Designing a nanobody against YtxJ

The target is the bacillithiol system protein YtxJ from Fodinibius: MGLFDSIKGAFSGPEPADCWHVLEKPEEVSDVAEASRTSPQLIYKHSYRCATCLFARQRIEDIADDIRKKATLHFVDVLARRPVSDRITEMLAVRHESPQLLLLYRGKVVWHASHGAIKADAVLSELKKLDVPVDT

The starting nanobody, numbered sequentially along its chain: QVQLQESGGGLVQPGGSLRLSCAASGSTISGYIMGWYRQAPGKQRELVAAIDTSGNGGYADSVKGRFTISRDNAKNTVYLQMNSLKPEDTAVYYCTAFSLARGTYYWGQGTQVTVSS

In silico complex, binder last:
Amino acid sequence: MGLFDSIKGAFSGPEPADCWHVLEKPEEVSDVAEASRTSPQLIYKHSYRCATCLFARQRIEDIADDIRKKATLHFVDVLARRPVSDRITEMLAVRHESPQLLLLYRGKVVWHASHGAIKADAVLSELKKLDVPVDT
Amino acid sequence: QVQLQESGGGLVQPGGSLRLSCAASGSTISGYIMGWYRQAPGKQRELVAAIDTSGNGGYADSVKGRFTISRDNAKNTVYLQMNSLKPEDTAVYYCTAFSLARGTYYWGQGTQVTVSS
């Protein structure tokens, strides 16, 4: 299948890349927090209403292979999955923004960034600060 | 649904300018986030510029200050003004329309831009 495909009607790309675990239900936020007790977890809140979210997603996806050596990436469509987004805000106590990236480790948010602050070097730097073995 | 046709590509020398157009049909673009992606040989497709329904645009760092995206809803057309072109801008450029209501993208067939002496 080529990158040049165009069809009448809907075309599924650019969809979230395969690097994402898409959160669909609010109880999954608790599962992510629990997993963060032993492994870093990144939650990315995305809005399909804003162009800047497309750029933030691209910046994260460009370094996804490096991220996945240390952390699991989670994706939230804040428009289609409002209950998930609300649960994140309620449980993790970080004011909702989109685009927004939250880093969880040892059951708590250790770093977050929104909008233009979501940068590849910032994400990799924060992951490096964590005392976590690199996946192979 | 919406069909997109790009035009305005071509061969240009470094430092030159091109203006890409993306004519839409089948639906108005007023409800869509419009974007331009590019793909160079052997590389992954990358988002270059996008413009939301309110006219606010965003750009990849590699093109900021050189490229400008604009939309003309009355003509059902989106433009990419490309100034100060560099050889690394050589790629096929694709217009996209993103439906807020459906969460899906529509793609054009692409137009080749080549920046070479």

All structures and outcomes here are computed predictions of binding, not measurements.

Round 1. The edits are D52L in CDR2 and L100S in CDR3. Binder Asp52 only grazes target Ala51, while binder Leu100 rests against target Arg49. The variant underperforms the starting design in silico, so the start remains the baseline. No reliable pose emerges, which leaves no new contacts to inspect and no way to tell which edit is responsible.

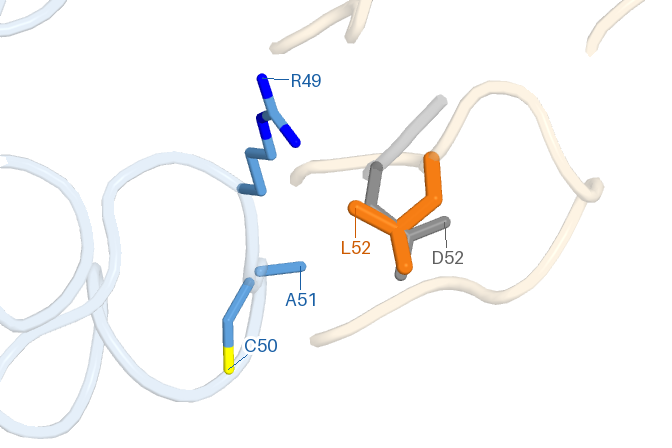
D52L beside target Arg49, Cys50 and Ala51, with the old side chain gray, the new one orange and target residues blue. The close-ups each come from a single predicted structure, whose polar contacts are dashed; a bond that most other predictions lack is treated as absent in the text.

Round 2. G58A in CDR2 is paired with Y105H in CDR3. Gly58 hardly reaches target Phe55; Tyr105 lies against target Gly13 and Pro14 and makes a backbone-to-backbone hydrogen bond with target Phe11. In silico the pair roughly matches the baseline and is not kept. In a shifted pose, the methyl group of Ala58 meets target Ala51 and Phe55. His105 retains Gly13 and Pro14 but not the hydrogen bond, and binder Ala50 leaves Phe55. Gains and losses may cancel.

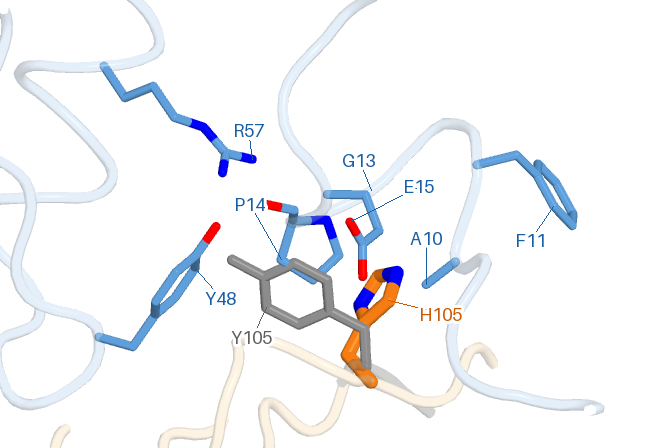
Y105H with nearby target residues, including Phe11, Gly13 and Pro14.

Round 3. G58V comes with F98V in CDR3. Gly58 offers no side chain to the neighboring target helix, and Phe98 leans on target Tyr48. This variant outperforms the baseline in silico, and both edits carry forward. The pose moves: Val58 covers target Ala51, Thr52 and Phe55, while Val98 keeps Tyr48 and adds target Leu54. Binder Ile33 also gains Tyr48, though binder Ala50 loses Phe55. Compact, branched side chains plausibly fit this largely nonpolar surface well, but the credit belongs to the pair.

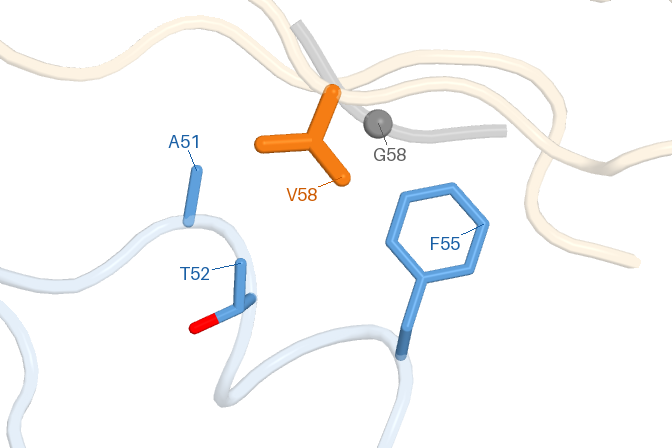
G58V beside target Ala51, Thr52 and Phe55.

Round 4. Two binder tyrosines change, through Y59A in CDR2 and Y105L. Tyr59 skims target Phe55, and Tyr105, in the current pose, sits against target Leu54. The result underperforms in silico and is dropped. Ala59 remains marginal, Leu105 finds no lasting contact, and binder Ile33 slips off target Tyr48 as the pose shifts. Position 105 may need the reach and flat face of a ring.

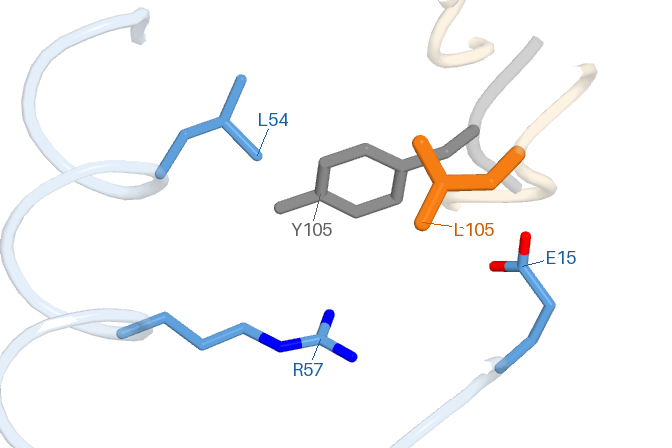
Y105L near target Glu15, Leu54 and Arg57.

Round 5. Next come Y59R and V98I. Tyr59 is at the fringe of target Phe55, and Val98 contacts target Tyr48 and Leu54. Performance in silico is about level, so the baseline stands. Arg59 is as peripheral as the tyrosine, and Ile98 touches the same two residues as valine. There seems to be room for an extra carbon at 98, with no evident reward.

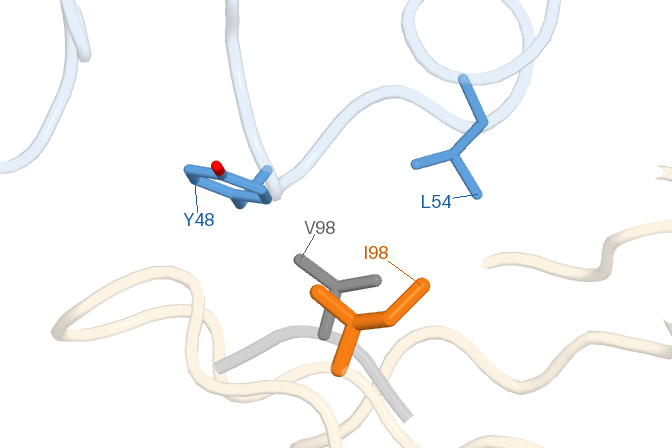
V98I beside target Tyr48 and Leu54.

Round 6. I51G removes a side chain in CDR2, and G103L adds one in CDR3. Binder Ile51 scarcely touches target Ala51, and the same holds for Gly103 and target Tyr48. Together the edits underperform in silico, and neither is retained. Leu103 does reach Tyr48, and binder Trp107 gains target Phe11, but the shifted pose takes binder Ile33 off Tyr48. Gly51 stays marginal. Leucine may displace a useful contact, or losing isoleucine may loosen the support for CDR2.

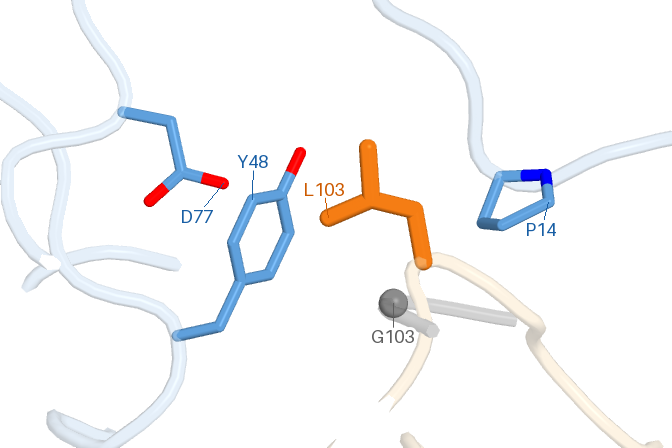
G103L near target Pro14, Tyr48 and Asp77, with the old binder laid onto the new pose.

Round 7. Both edits, A50K and V58M, fall in CDR2. Ala50 is in faint contact with target Ala51, Leu54 and Phe55, while Val58 sits on target Ala51, Thr52 and Phe55. The variant underperforms in silico by a wide margin and is discarded. It has no dependable pose. Two longer side chains could crowd the helix, and lysine would bring a charge to a nonpolar patch.

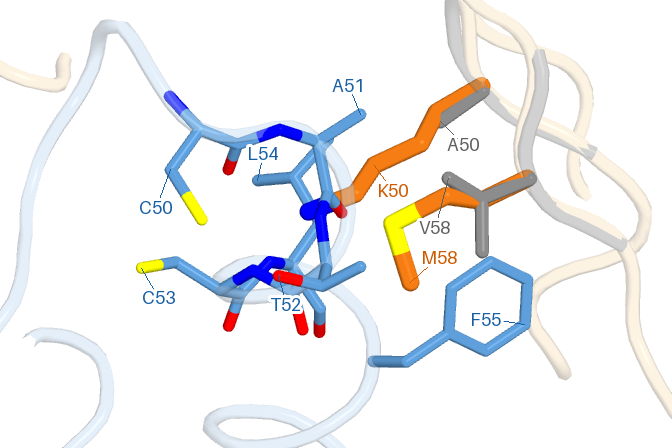
V58M and A50K near target Ala51, Thr52, Leu54 and Phe55, with the variant laid onto the earlier design's pose.

Round 8. D52E lengthens an acidic side chain, and Y105F removes a hydroxyl. Asp52 only brushes target Arg49 and Ala51; Tyr105 contacts target Leu54. The pair outperforms in silico and becomes the baseline. Glu52 now lies against Ala51 and hydrogen-bonds to its backbone, probably because the extra methylene provides the reach. Phe105 keeps Leu54 and adds target Ala10, Phe11 and Ser12. These gains apparently outweigh two losses in the shifted pose: binder Ile33 leaves target Tyr48, and binder Val98 leaves Leu54.

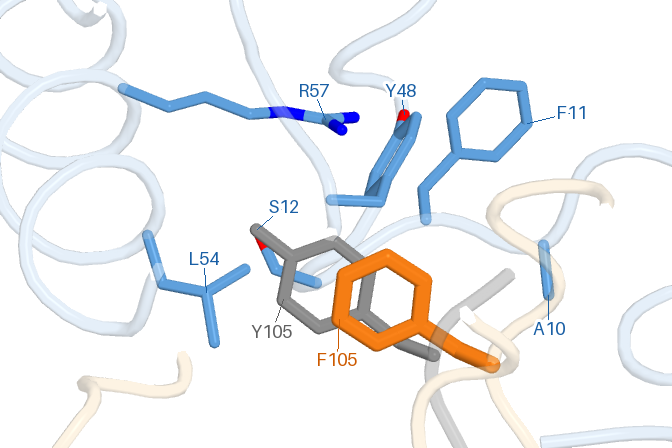
Y105F among target residues including Ala10, Phe11, Ser12 and Leu54.

Round 9. I33G in CDR1 accompanies Y106L in CDR3. Ile33 presses on target loop residues Arg49 and Cys50, whereas Tyr106 just skirts target Ser6. In silico this design greatly underperforms, leaving the baseline in place. No trustworthy pose is found. Stripping the side chain from position 33 is the likelier cause, since it makes much more contact than Tyr106.

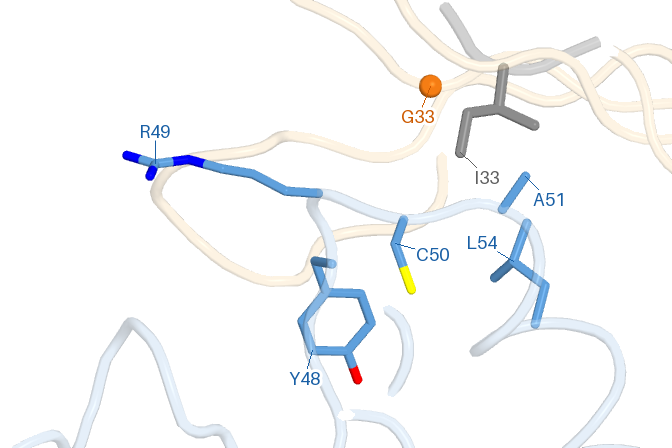
I33G near target Tyr48, Arg49, Cys50, Ala51 and Leu54.

Round 10. Y59K and Y106N replace two tyrosines at the rim, which lightly touch target Phe55 and Ser6, respectively. The variant underperforms heavily in silico and is set aside. Neither new residue holds a steady contact, and the pose shifts so that binder Leu100 loses target Arg49. These small contact changes do not explain so large a drop.

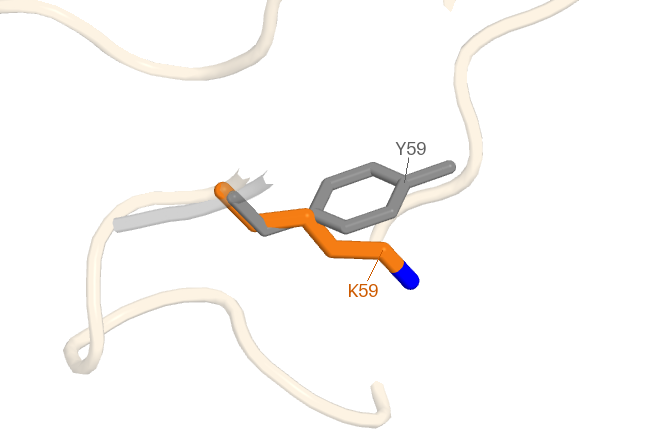
Y59K, with the old binder laid onto the new pose and no target residue close enough to draw.

Round 11. L100M and G103V both alter CDR3, where Leu100 meets target Arg49 and Gly103 hovers near target Tyr48. The baseline stays, because this pair underperforms it in silico. Met100 preserves the Arg49 contact and Val103 reaches Tyr48, but the pose changes and binder Phe105 loses target Phe11. As in round 6, a side chain at 103 gains Tyr48 while a contact disappears elsewhere, hinting that the loop works better with glycine.

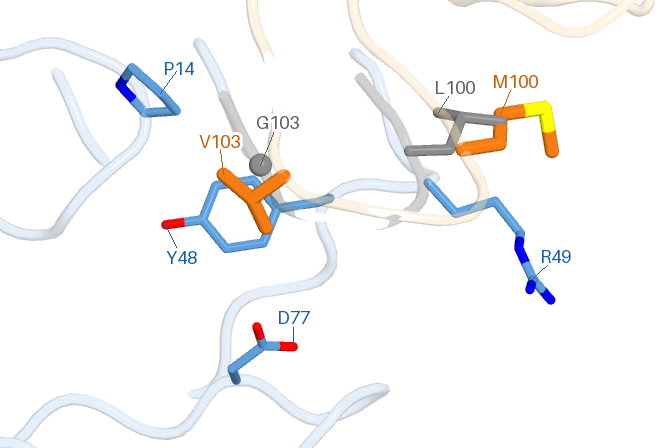
G103V and L100M near target Pro14, Tyr48, Arg49 and Asp77.

Round 12. I33F and G103Y introduce two rings. Ile33 contacts target Arg49 and Cys50, and Gly103 makes only glancing contact with target Tyr48. The design strongly underperforms in silico and is not adopted. Phe33 touches target Cys50, Ala51 and Leu54, and Tyr103 touches target Pro16, Tyr48 and Phe75. However, the pose moves and binder Phe105 again loses target Phe11. Bulky rings may force a poorer overall fit even while making contacts of their own.

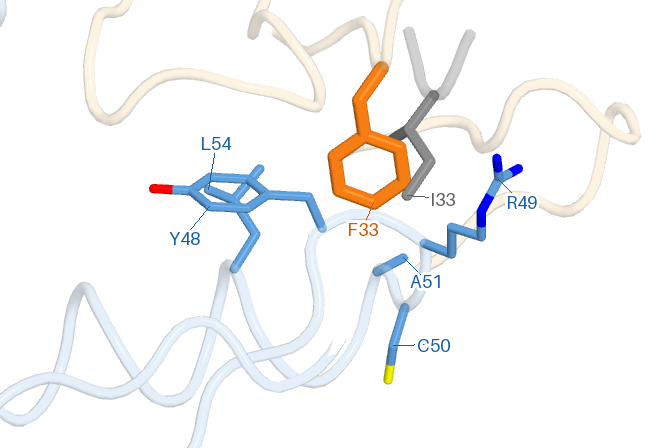
I33F beside target Tyr48, Arg49, Cys50, Ala51 and Leu54.

Round 13. I33Y is combined with V58G. Ile33 lies on target Arg49 and Cys50, and Val58 on target Ala51 and Phe55. Here the variant underperforms severely in silico, and the baseline is unchanged. Its pose cannot be predicted with confidence. Glycine gives up the packing against the helix, and a rigid ring at 33 may fit badly, as round 12 also suggests.

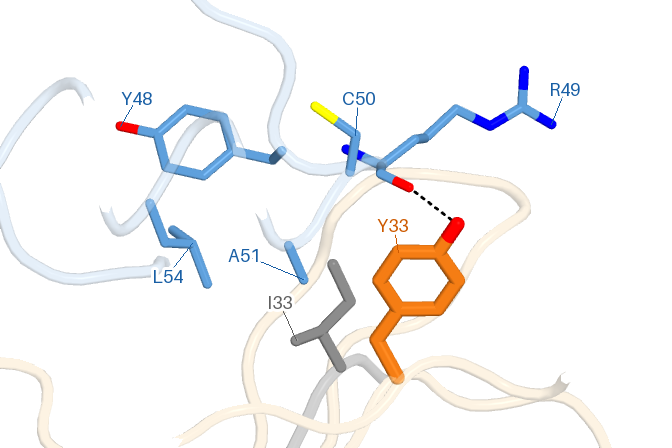
I33Y near target Tyr48, Arg49, Cys50, Ala51 and Leu54.

Round 14. The edits are E52N and F105Y. Glu52 contacts target Ala51 and bonds to its backbone; Phe105 spans target Ala10, Phe11, Ser12 and Leu54. The combination underperforms in silico and is left behind. Asn52 hardly touches Ala51, and Tyr105 contacts target Gly13, Pro14 and Leu54. Binder Ile33 gains Ala51, and binder Tyr94 gains Phe11. Asparagine, like aspartate, may be too short for the hydrogen bond.

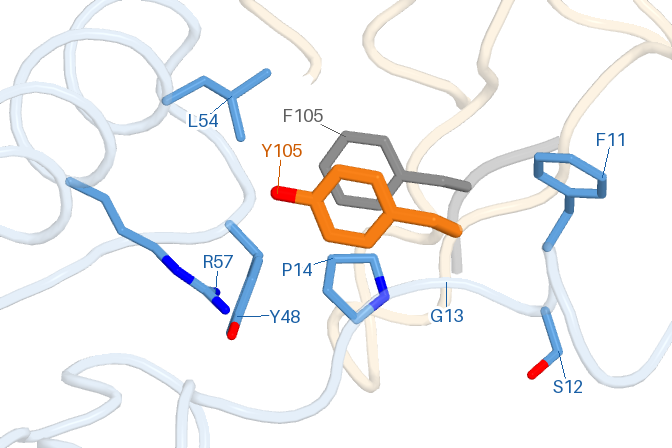
F105Y with target residues including Phe11, Gly13, Pro14 and Leu54.

Round 15. V58L and F105W enlarge two hydrophobic residues. Val58 touches target Ala51 and Phe55, while Phe105 touches target Ala10 through Ser12 and Leu54. In silico the variant underperforms, so both edits are dropped. Leu58 keeps valine's partners, and Trp105 contacts target Pro14, Tyr48 and Leu54. In the altered pose, binder Ile33 gains Ala51, binder Trp107 gains Pro14, and binder Leu100 forms a backbone hydrogen bond to target Arg49. Yet binder Glu52 loses its bond to Ala51, which may matter more.

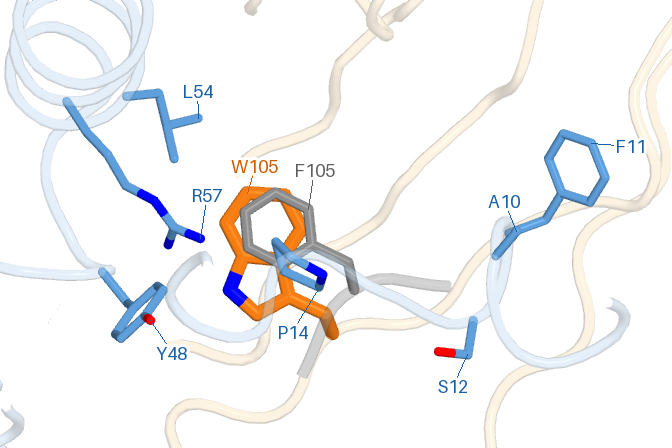
F105W with target residues including Phe11, Pro14, Tyr48 and Leu54.

Round 16. I33M is tried alongside F105Y. Ile33 rests on target Arg49 and Cys50, and Phe105 on target Ala10, Phe11, Ser12 and Leu54. This pair outperforms in silico and forms the new baseline. Met33 contacts target Tyr48, Cys50, Ala51 and Leu54, bridging loop and helix, while Tyr105 settles against target Pro14 and Tyr48. Unbranched, flexible methionine can probably follow a surface that rigid rings fit poorly. F105Y also appears in round 14, so the opposite outcomes point to its partner edits at 33 and 52.

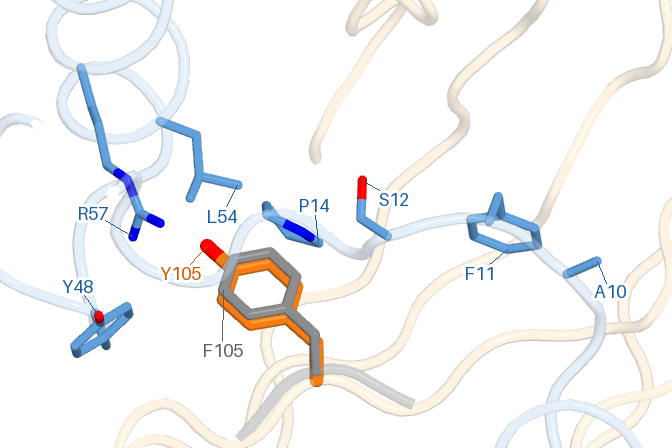
F105Y near target residues including Pro14, Tyr48 and Leu54.

Round 17. V58A is paired with G103L. Val58 covers target Ala51, Thr52 and Phe55, and Gly103 is just within reach of target Tyr48. The edits underperform in silico and do not carry forward. Ala58 retains all three partners and Leu103 meets Tyr48. As the pose shifts, binder Glu52 gains target Cys50 and binder Leu100 gains Tyr48. The contacts alone do not account for the decline, though alanine may fill its site less completely and leucine may constrain CDR3.

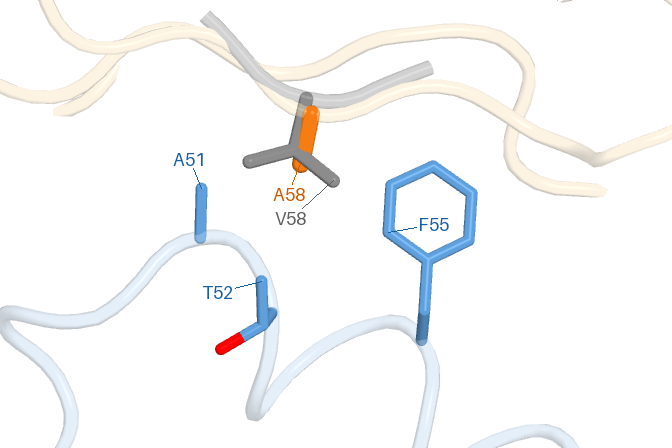
V58A beside target Ala51, Thr52 and Phe55.

Round 18. G57A in CDR2 comes with L100S. Gly57 has no consistent target contact, and Leu100 lies against target Arg49. The variant performs about as well as the baseline in silico and does not replace it. Ala57 also lacks steady contact, while Ser100 touches target Tyr48 and Arg49 and hydrogen-bonds to the latter. The pose shifts, with binder Met33 gaining Arg49 and binder Val58 losing target Thr52. A polar contact can apparently substitute for leucine's packing here, which casts suspicion on D52L in round 1, although the background differs.

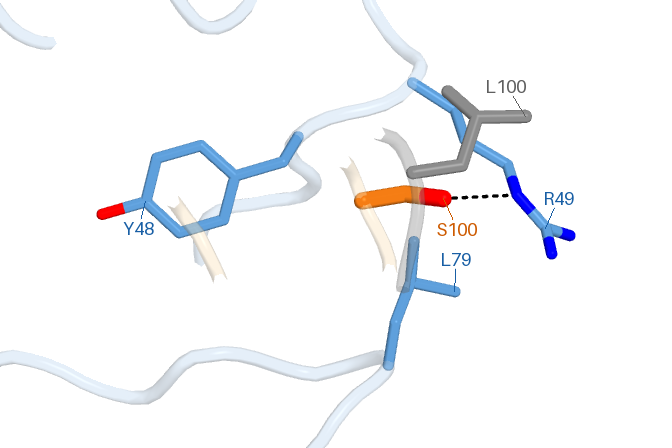
L100S near target Tyr48, Arg49 and Leu79.

The best design overall is the baseline from round 16: QVQLQESGGGLVQPGGSLRLSCAASGSTISGYMMGWYRQAPGKQRELVAAIETSGNGVYADSVKGRFTISRDNAKNTVYLQMNSLKPEDTAVYYCTAVSLARGTYYWGQGTQVTVSS

It carries I33M, D52E, G58V and F98V, with position 105 back at its original tyrosine. It far outperforms the starting design in silico, and its interface is predicted with confidence.

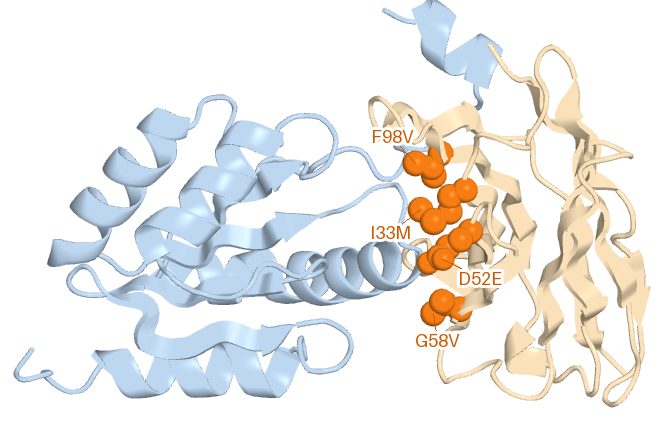
The whole final complex, with the target pale blue, the binder pale orange and the side chains that differ from the start as orange spheres.

Because the edits come in pairs, preferences at single positions are inferences. The predictions favor a binder that covers the target's Tyr48 to Cys50 loop and the adjoining helix face with moderately sized hydrophobic side chains. Flexible methionine at binder position 33 spans both, and compact valine at 58 fits against target Ala51, Thr52 and Phe55. Glutamate at 52 has the length to hydrogen-bond to the backbone of target Ala51. Framework Leu47, never edited, lies on target Leu54 and Phe55 and makes a backbone hydrogen bond to target Gln58.

In CDR3, the predictions favor valine or isoleucine at 98 against target Tyr48, leucine or serine at 100 against target Arg49, and tyrosine or phenylalanine at 105 toward the target's N-terminal loop, where framework Trp107 also touches Gly13. They argue against glycine or rings at 33, lysine at 50, side chains longer than valine at 58, and replacing Gly103. They also advise care with binder Tyr106, whose replacement accompanies large predicted losses despite its slight contact.